Editing an antibody Fv against a bacterial PqqD family protein

The target, a PqqD family protein or one domain of it: MNASTGQLDIKFEKNPSVVTRKVAGETILVPITKSIGNEPCLYTLDDTATFLWERLDGQRTGRDLVNELALSYEVGQEQAVTDVQAFLEQLKSVELVRSL

The starting Fv: VH: QVQLVQSGAEVKKPGSSVKVSCKASGGSIIKSSIGWVRQAPGQGLEWVGSVIVVVDKPNYARKFQGRVTITADKSSNIAYMELTSLRFEDTAVYYCARTRPRRITSSGIDYHDGMDVWGQGTTVTVSS VL: QSALTQPPSASGSPGQSVTISCTGTYNDIGRYNYVSWYQQHAGKVPKLMIFEVSRRPSGVPDRFSGSKSGNTASLTVSGLQAEDEADYYCSSYADGINPYVFGGGTKLTVL

In silico complex, binder last:
Amino acid sequence: MNASTGQLDIKFEKNPSVVTRKVAGETILVPITKSIGNEPCLYTLDDTATFLWERLDGQRTGRDLVNELALSYEVGQEQAVTDVQAFLEQLKSVELVRSL
Amino acid sequence: QVQLVQSGAEVKKPGSSVKVSCKASGGSIIKSSIGWVRQAPGQGLEWVGSVIVVVDKPNYARKFQGRVTITADKSSNIAYMELTSLRFEDTAVYYCARTRPRRITSSGIDYHDGMDVWGQGTTVTVSS
Amino acid sequence: QSALTQPPSASGSPGQSVTISCTGTYNDIGRYNYVSWYQQHAGKVPKLMIFEVSRRPSGVPDRFSGSKSGNTASLTVSGLQAEDEADYYCSSYADGINPYVFGGGTKLTVL
């Protein structure tokens, strides 16, 4: 949790090049890139990931996501911080989300 | 458990076309990418192309651009590869293979990418 | 156009370890973690052994391990057994001319 408190104050949004589809109640992400040499990986989201994904609106911070997840899913505050930080970091590393 | 069963062997003349089918059973391919990989006699694996089934979006190796069409029929659970203007060097075993999507949870990315299920292969022989 | 470069052959005695290299460019291997390794016995279909550089599918023994340093990925087979004799291919998603590439393959012989 070193400098991660500062990262919780950053706003995040979906990468606009990601296409979302619903298939049999499950959310599927399809990253669309302009690179000829890149075949996009497909992603499926479970219920809690879908909850966070739908709230990536360029207005909510990482802290907002933590608070909303903890309220909605009875997750302890420290676990919600750990989960949301890992979520944002990993999705950013594969360009599904971006920081503002 | 998903299995991929391909159509039978084909003998074709130069200049003709071949369409190989890849039928999935034991699960749907709609959430998958279906890739096509060929192997000429005594040679290594060569990627031909793929299709992202849910959005019907193909991607092709540059070598095959203009000669290959890869499609999927979601309702029948079958993927197809059609190769036109066949040449002697197109003689190979053609495999289809599935790539599963990666899973995302509230704590990040959980599952992994790779061609984990392969069809039995379809031998295409181009001969005069 | 260079696909991924593998040695054409490798060998070891039972019980030893063998490492097979797979070298590409920054855009093939160094940039992303999409390296996979496939095992192919003579006359059989390929089998996924490693994905995402170092992960094993269920059912693949832990004596198969993968790693990456810079633009070179490696497959290590420890505790070598006779049934490990096969061809091994690396692959990766790439940002080059082709979006997916295979290495040329390595024939592993168990002595």
């Amino acid at each position: 949790m070193n400098a991660s408190t500062g990262q919780l104050d950053i706003k995040f949004e979906k990468n606009p090049s990601v296409v979302t589809r619903k298939v049999a109640g499950e959310t599927i992400l399809v990253p669309i890139t302009k690179s000829i040499g890149n075949e996009p990986c497909l992603y499926t989201l479970d219920d809690t990931a879908t909850f966070l994904w739908e709230r990536l609106d360029g207005q909510r911070t990482g802290r907002d996501l933590v608070n909303e997840l903890a309220l909605s899913y009875e997750v302890g505050q420290e676990q919600a911080v750990t989960d949301v930080q890992a979520f944002l970091e990993q999705l950013k590393s594969v360009e599904l989300v971006r920081s503002l | 458990q998903v299995q991929l069963v391909q159509s039978g062997a084909e003998v074709k003349k130069p200049g003709s076309s071949v369409k190989v089918s890849c039928k999935a059973s034991g699960g749907s391919i709609i959430k998958s990418s279906i890739g096509w990989v060929r192997q000429a006699p005594g040679q290594g694996l060569e990627w031909v192309g793929s299709v992202i089934v849910v959005v019907d979006k193909p991607n092709y190796a540059r070598k095959f651009q203009g000669r290959v069409t890869i499609t999927a029929d979601k309702s029948s659970n079958i993927a197809y590869m059609e190769l036109t203007s066949l040449r002697f060097e197109d003689t190979a075993v053609y495999y289809c293979a599935r790539t599963r999507p990666r899973r995302i949870t509230s704590s990040g990315i959980d599952y992994h990418d790779g061609m984990d299920v392969w069809g039995q292969g379809t031998t295409v022989t181009v001969s005069s | 156009q260079s696909a991924l470069t593998q040695p054409p052959s490798a060998s070891g005695s039972p019980g030893q370890s063998v490492t097979i290299s797979c070298t590409g460019t920054y855009n093939d291997i160094g940039r992303y973690n999409y390296v996979s390794w496939y095992q192919q016995h003579a006359g059989k279909v390929p089998k996924l052994m490693i994905f995402e550089v170092s992960r094993r599918p269920s059912g693949v023994p832990d004596r198969f391990s993968g790693s990456k340093s810079g633009n070179t990925a490696s497959l290590t087979v420890s505790g070598l057994q006779a049934e490990d004799e096969a061809d091994y291919y690396c692959s990766s998603y790439a940002d080059g001319i082709n979006p997916y590439v295979f290495g040329g393959g390595t024939k592993l012989t168990v002595l």

Residues marked HC or LC belong to the antibody's heavy or light chain, and all others to the target. Numbering is sequential along each chain. Every structure and outcome here came from prediction, with nothing measured.

The site combined strands, two helices and a loop running from I36 to C41. CDR-H3 paired backbones with the target from L42 to D46, while HC I104 and HC I109 lay against Y43 and the helix bearing L91. CDR-H1 and CDR-H2 covered strand residues including R21, V23 and V30, and LC P99 met N38. Each step edited the baseline, the best design up to that point.

Step 1. The predicted outcome for HC V55F with LC G96Y was a wash. The pose shifted, taking HC 55 in CDR-H2 from R21 and V30 to Q90 and S93, while LC 96 lost its faint touch on I36. CDR-H1 gave up V23 and gained V94. Contacts were traded for no apparent benefit, and neither edit was kept.

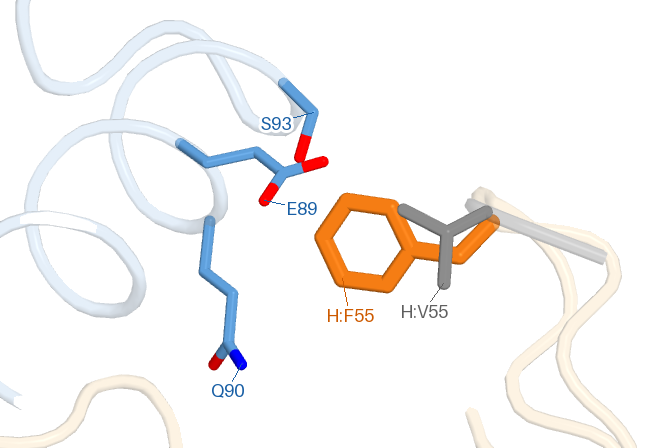
HC V55F near target E89, Q90 and S93, with the old binder overlaid on the new pose, the old side chain gray, the new one orange and the target blue. The close-ups each come from a single predicted structure, whose polar contacts are dashed; the text follows the consensus of the predictions, so the two can differ.

Step 2. The predicted effect of HC S32V, HC R102N and HC S106T was stronger binding. HC 32 still only grazed L42. The shorter HC N102 lost C41 and a hydrogen bond to Y43 but preserved the backbone pairing with L42 and T44. HC T106 exchanged hydrogen bonds to T48 for packing against T48 and D83, perhaps helped by its added methyl. No edit could be credited alone, and all three entered the baseline.

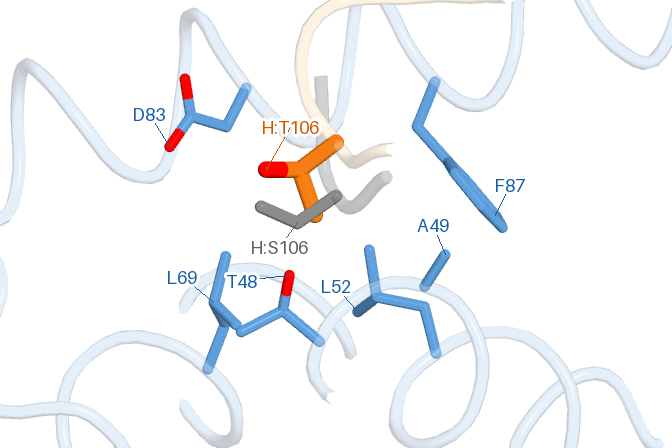
HC S106T among target T48, A49, L52 and D83.

Step 3. When HC I109N, LC Y93D and LC P99S were introduced, predicted binding declined sharply. HC I109 had rested on Y43, Q90 and V94, LC Y93 on P40, and LC P99 lightly on N38. The variant could not be placed reliably, so its contacts were unknown. Making three packing residues polar may have cost too much, and the baseline stood.

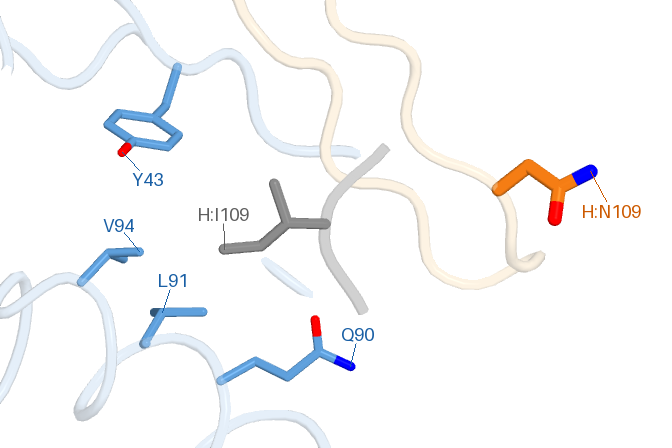
HC I109N, overlaid on the earlier pose, beside target Y43, Q90, L91 and V94.

Step 4. Given HC I52L and LC P99N, the variant was expected to fall short of the baseline. Isoleucine had reached V30, P40 and L42, whereas leucine reached only L42, suggesting that branching mattered on this nonpolar patch. LC 99 also lost its slight contact with N38. Both edits were dropped.

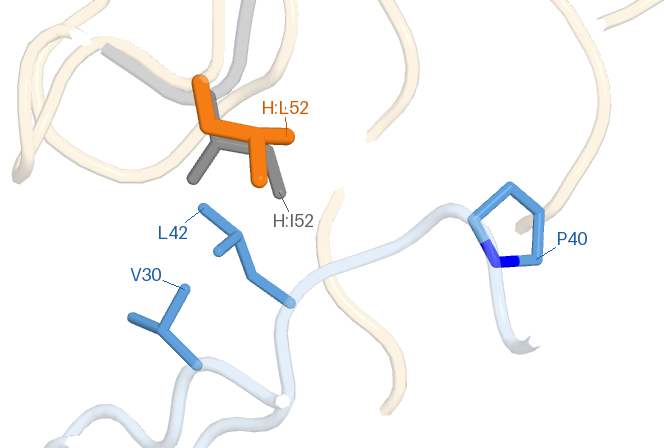
HC I52L with target V30, P40 and L42.

Step 5. The predicted outcome for HC N102F with HC T106R was a large loss. Phenylalanine kept the backbone pairing and added C41. Arginine still met T48, reached L69 and formed a salt bridge with D83. These favorable-looking contacts did not explain the result, and the pair was discarded.

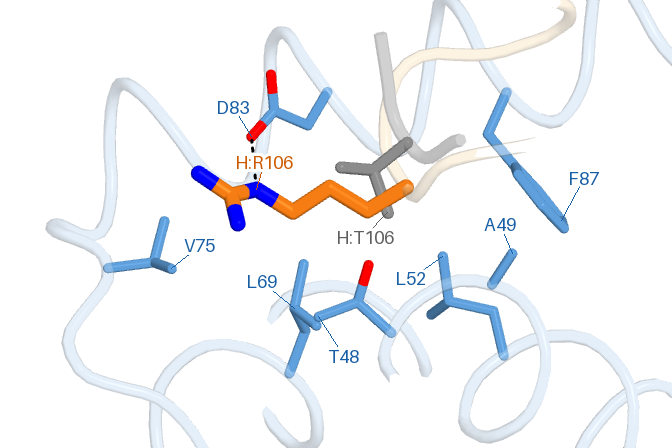
HC T106R with target T48, L69 and D83.

Step 6. The computed effect of LC Y32R was tighter binding. Tyrosine in CDR-L1 had lain against G37, while arginine only brushed E39, S93 and V94, and HC I109 lost its backbone hydrogen bond to Q90. The contacts offered little explanation, though a positive charge may have suited nearby E39 and E95. The edit joined the baseline.

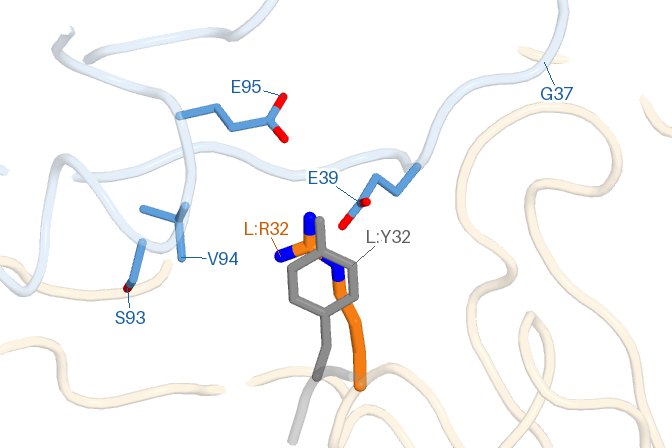
LC Y32R near target G37, E39, S93, V94 and E95.

Step 7. When LC Y93R was introduced, predicted binding held steady. This CDR-L3 position moved from E39 and P40 to C41, and the arginine formed no salt bridge despite the acid nearby. One packing arrangement seemed as good as the other, and the baseline was unchanged.

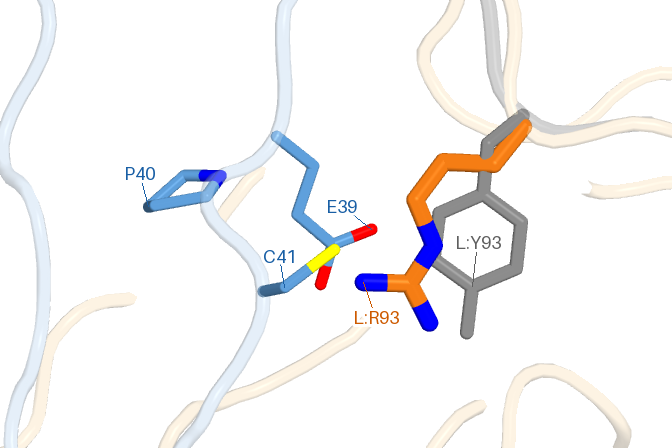
LC Y93R beside target E39, P40 and C41.

Step 8. Given HC T105H, the variant was expected to roughly equal the baseline. Threonine had leaned on D46, and histidine hydrogen-bonded to it instead. HC R103 also gained a hydrogen bond to T44. These bonds brought no clear advantage, so the edit was set aside.

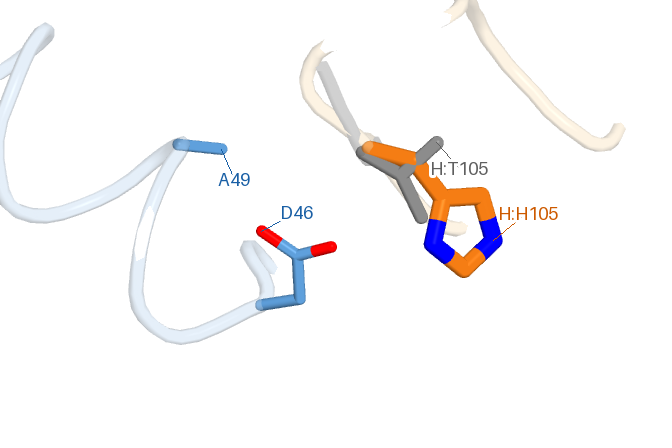
HC T105H near target D46 and A49.

Step 9. The predicted outcome for HC T105H and LC Y93R together was a gain. HC H105 both touched and hydrogen-bonded to D46. LC R93 gave up tyrosine's P40 contact, lay against E39 and C41, and bonded to the E39 backbone. HC S50 and HC N59 also gained hydrogen bonds to E39. Two individually neutral edits had apparently cooperated to secure the loop, and both were carried forward.

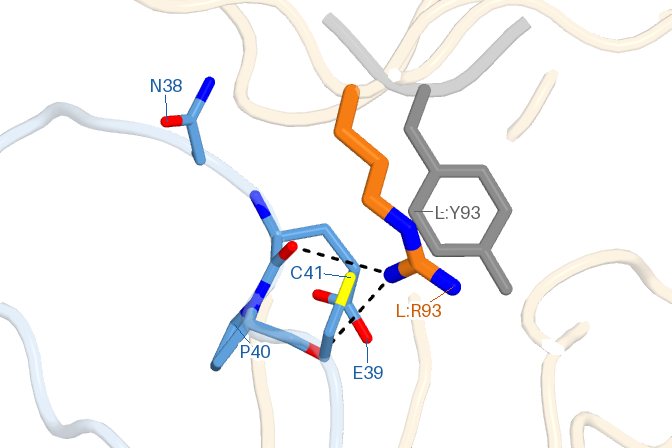
LC Y93R with target N38, E39, P40 and C41.

Step 10. The expected effect of HC H105G and LC R93Y was weaker binding. Glycine lost the hydrogen bond to D46 and merely skimmed the surface. Tyrosine bonded to the backbone of E39, P40 and C41, but HC N59 lost its hydrogen bond to E39. The new bonds apparently did not cover the losses, and the baseline stayed.

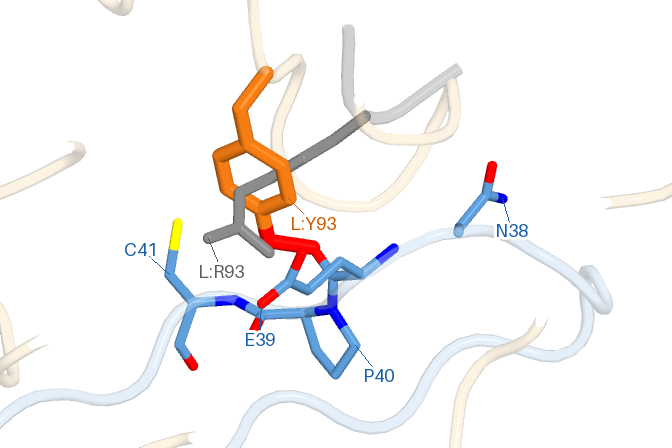
LC R93Y with target N38, E39, P40 and C41.

Step 11. When LC R32Y and LC R93Y were introduced, predicted binding declined. LC R32, which by then had a salt bridge to E95, gave way to a tyrosine on G37. LC 93 moved from E39 and C41 to G37 and N38, and HC S50 and HC N59 both lost their bonds to E39. This acidic region seemed to prefer the arginines, which were retained.

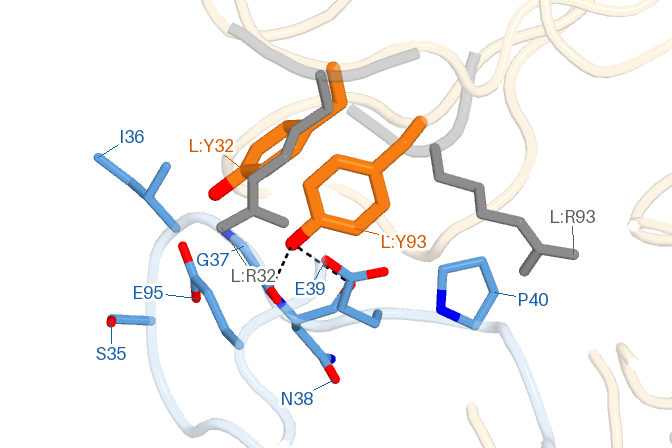
LC R93Y and LC R32Y near target G37, N38, E39 and E95.

Step 12. Given HC P101E and LC R93Q, the variant was expected to fall far short of the baseline. Glutamate kept proline's contacts with L42 and T44 but lost Y43. Glutamine held E39 but lost C41. Removing a rigid proline beside the backbone pairing may have hurt, as may making the binder more negative near an acidic surface. Neither edit was kept.

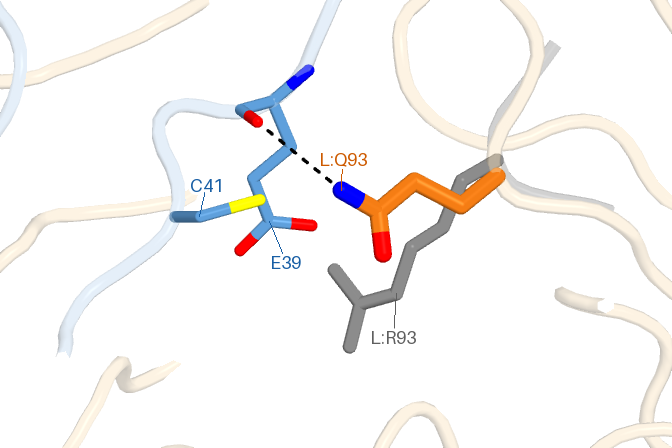
LC R93Q near target E39 and C41, with the old binder overlaid on the new pose.

Step 13. The predicted outcome for HC N102R, HC I109S and LC R93F was a large loss. HC 102 kept the same contacts, but serine lost Q90 and V94, and phenylalanine touched only P40. The hydrogen bonds to E39 from LC 93, HC S50 and HC N59 disappeared. Loosening both helix and loop was a plausible cause, and the baseline stood.

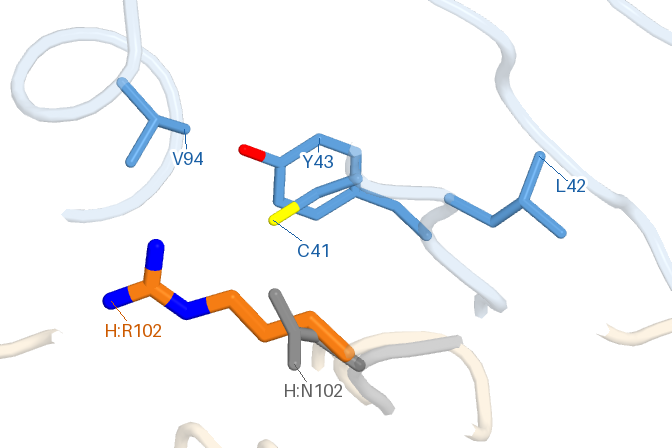
HC N102R with target C41, L42, Y43 and V94.

Step 14. The predicted effect of LC P99H was weaker binding. Proline had nestled against N38 and E39, whereas histidine made no lasting contact, and HC N59 lost its bond to E39. Proline may have held CDR-L3 in a shape that fitted the target loop, and it stayed.

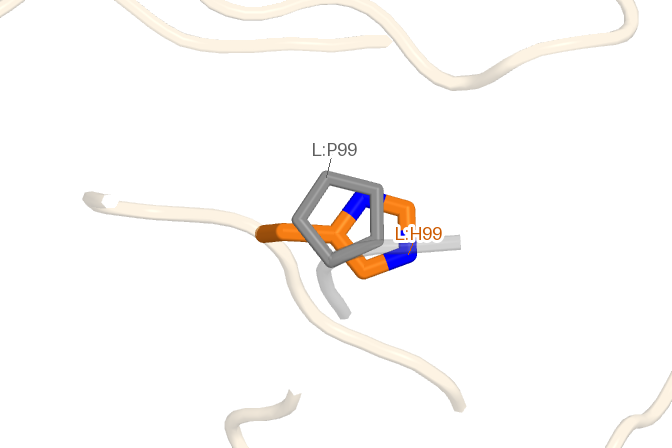
LC P99H, with the old binder overlaid on the new pose and no target residue close enough to draw.

Step 15. When HC N102Y was introduced, predicted binding declined. Tyrosine kept the backbone pairing and Y43 and added C41. However, HC D113 lost C41, LC R32 lost its salt bridge to E95, and LC A94 lost a backbone hydrogen bond to N38. The ring may have crowded neighboring contacts, so asparagine remained.

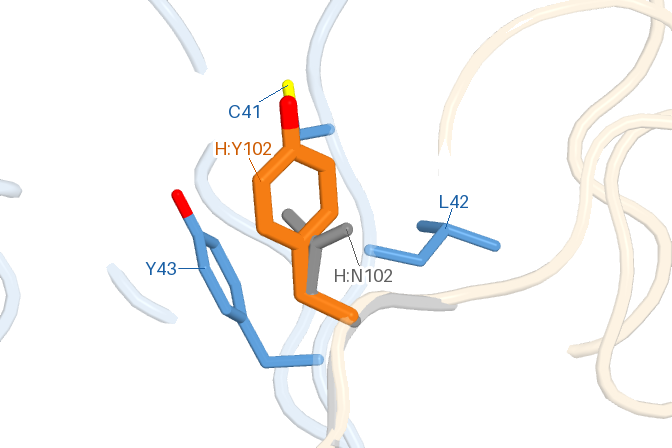
HC N102Y with target C41, L42 and Y43.

Step 16. Given HC I109E and LC Y100W, the variant was expected to fall well below the baseline. Glutamate lost isoleucine's hold on Q90 and V94, and tryptophan lost tyrosine's faint contact with E39. HC R103 also lost its bonds to E26 and T44. A charge probably suited the surface around V94 poorly, though the two edits were not separated. Both were dropped.

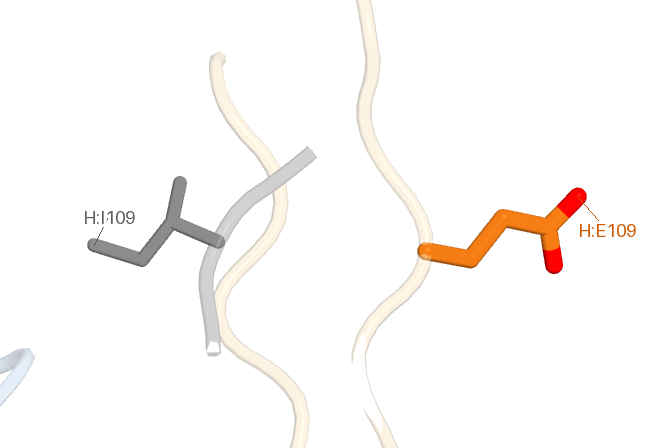
HC I109E, with the old binder overlaid on the new pose and no target residue near enough to show.

Step 17. The predicted outcome for HC I52S, HC T106N and LC Y34I was a loss. Serine kept L42 but gave up V30 and P40, and LC 34 lost C41. HC N106 stayed on T48 and added hydrogen bonds to T48 and D83, which apparently could not replace the lost packing. The baseline was unchanged.

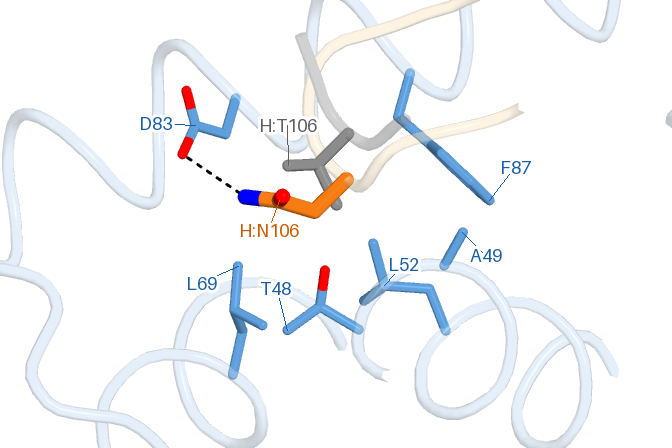
HC T106N among target T48, A49, L52 and D83.

The best design was the one from step 9, carrying HC S32V, HC R102N, HC T105H, HC S106T, LC Y32R and LC Y93R. It was predicted to bind far better than the start, with a confidently modelled interface.

Its sequence: VH: QVQLVQSGAEVKKPGSSVKVSCKASGGSIIKVSIGWVRQAPGQGLEWVGSVIVVVDKPNYARKFQGRVTITADKSSNIAYMELTSLRFEDTAVYYCARTRPNRIHTSGIDYHDGMDVWGQGTTVTVSS VL: QSALTQPPSASGSPGQSVTISCTGTYNDIGRRNYVSWYQQHAGKVPKLMIFEVSRRPSGVPDRFSGSKSGNTASLTVSGLQAEDEADYYCSSRADGINPYVFGGGTKLTVL

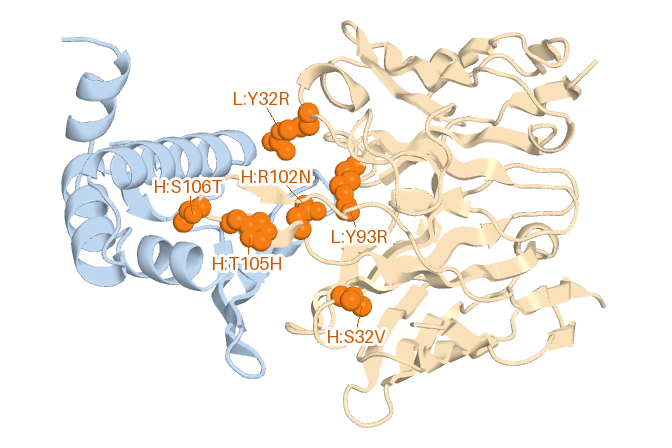
The final complex, with the target pale blue, the binder pale orange and the side chains that differ from the start as orange spheres.

The predictions favored a CDR-H3 paired with the backbone of L42, T44 and D46, with proline at HC 101 and a compact asparagine at HC 102. Three isoleucines supplied nonpolar packing: HC I52 on V30, P40 and L42, HC I109 on Q90 and V94, and the never-edited HC I104 on Y43, L45, F87 and L91.

Around that core, the predictions favored positive charges and hydrogen-bond donors facing the target's acids. LC R31 and LC R32 paired with E95, and HC K31 and HC R103 with E26. HC H105 at D46 and LC R93 at E39 helped only together, with HC S50 and HC N59 also bonding to E39 and LC P99 fitting against the loop.

The predictions disfavored tyrosine at HC 102 and histidine at LC 99, each tested alone. Phenylalanine at HC 102, polar or charged residues at HC 109, and leucine or serine at HC 52 also looked best avoided, although each was tried only alongside other edits.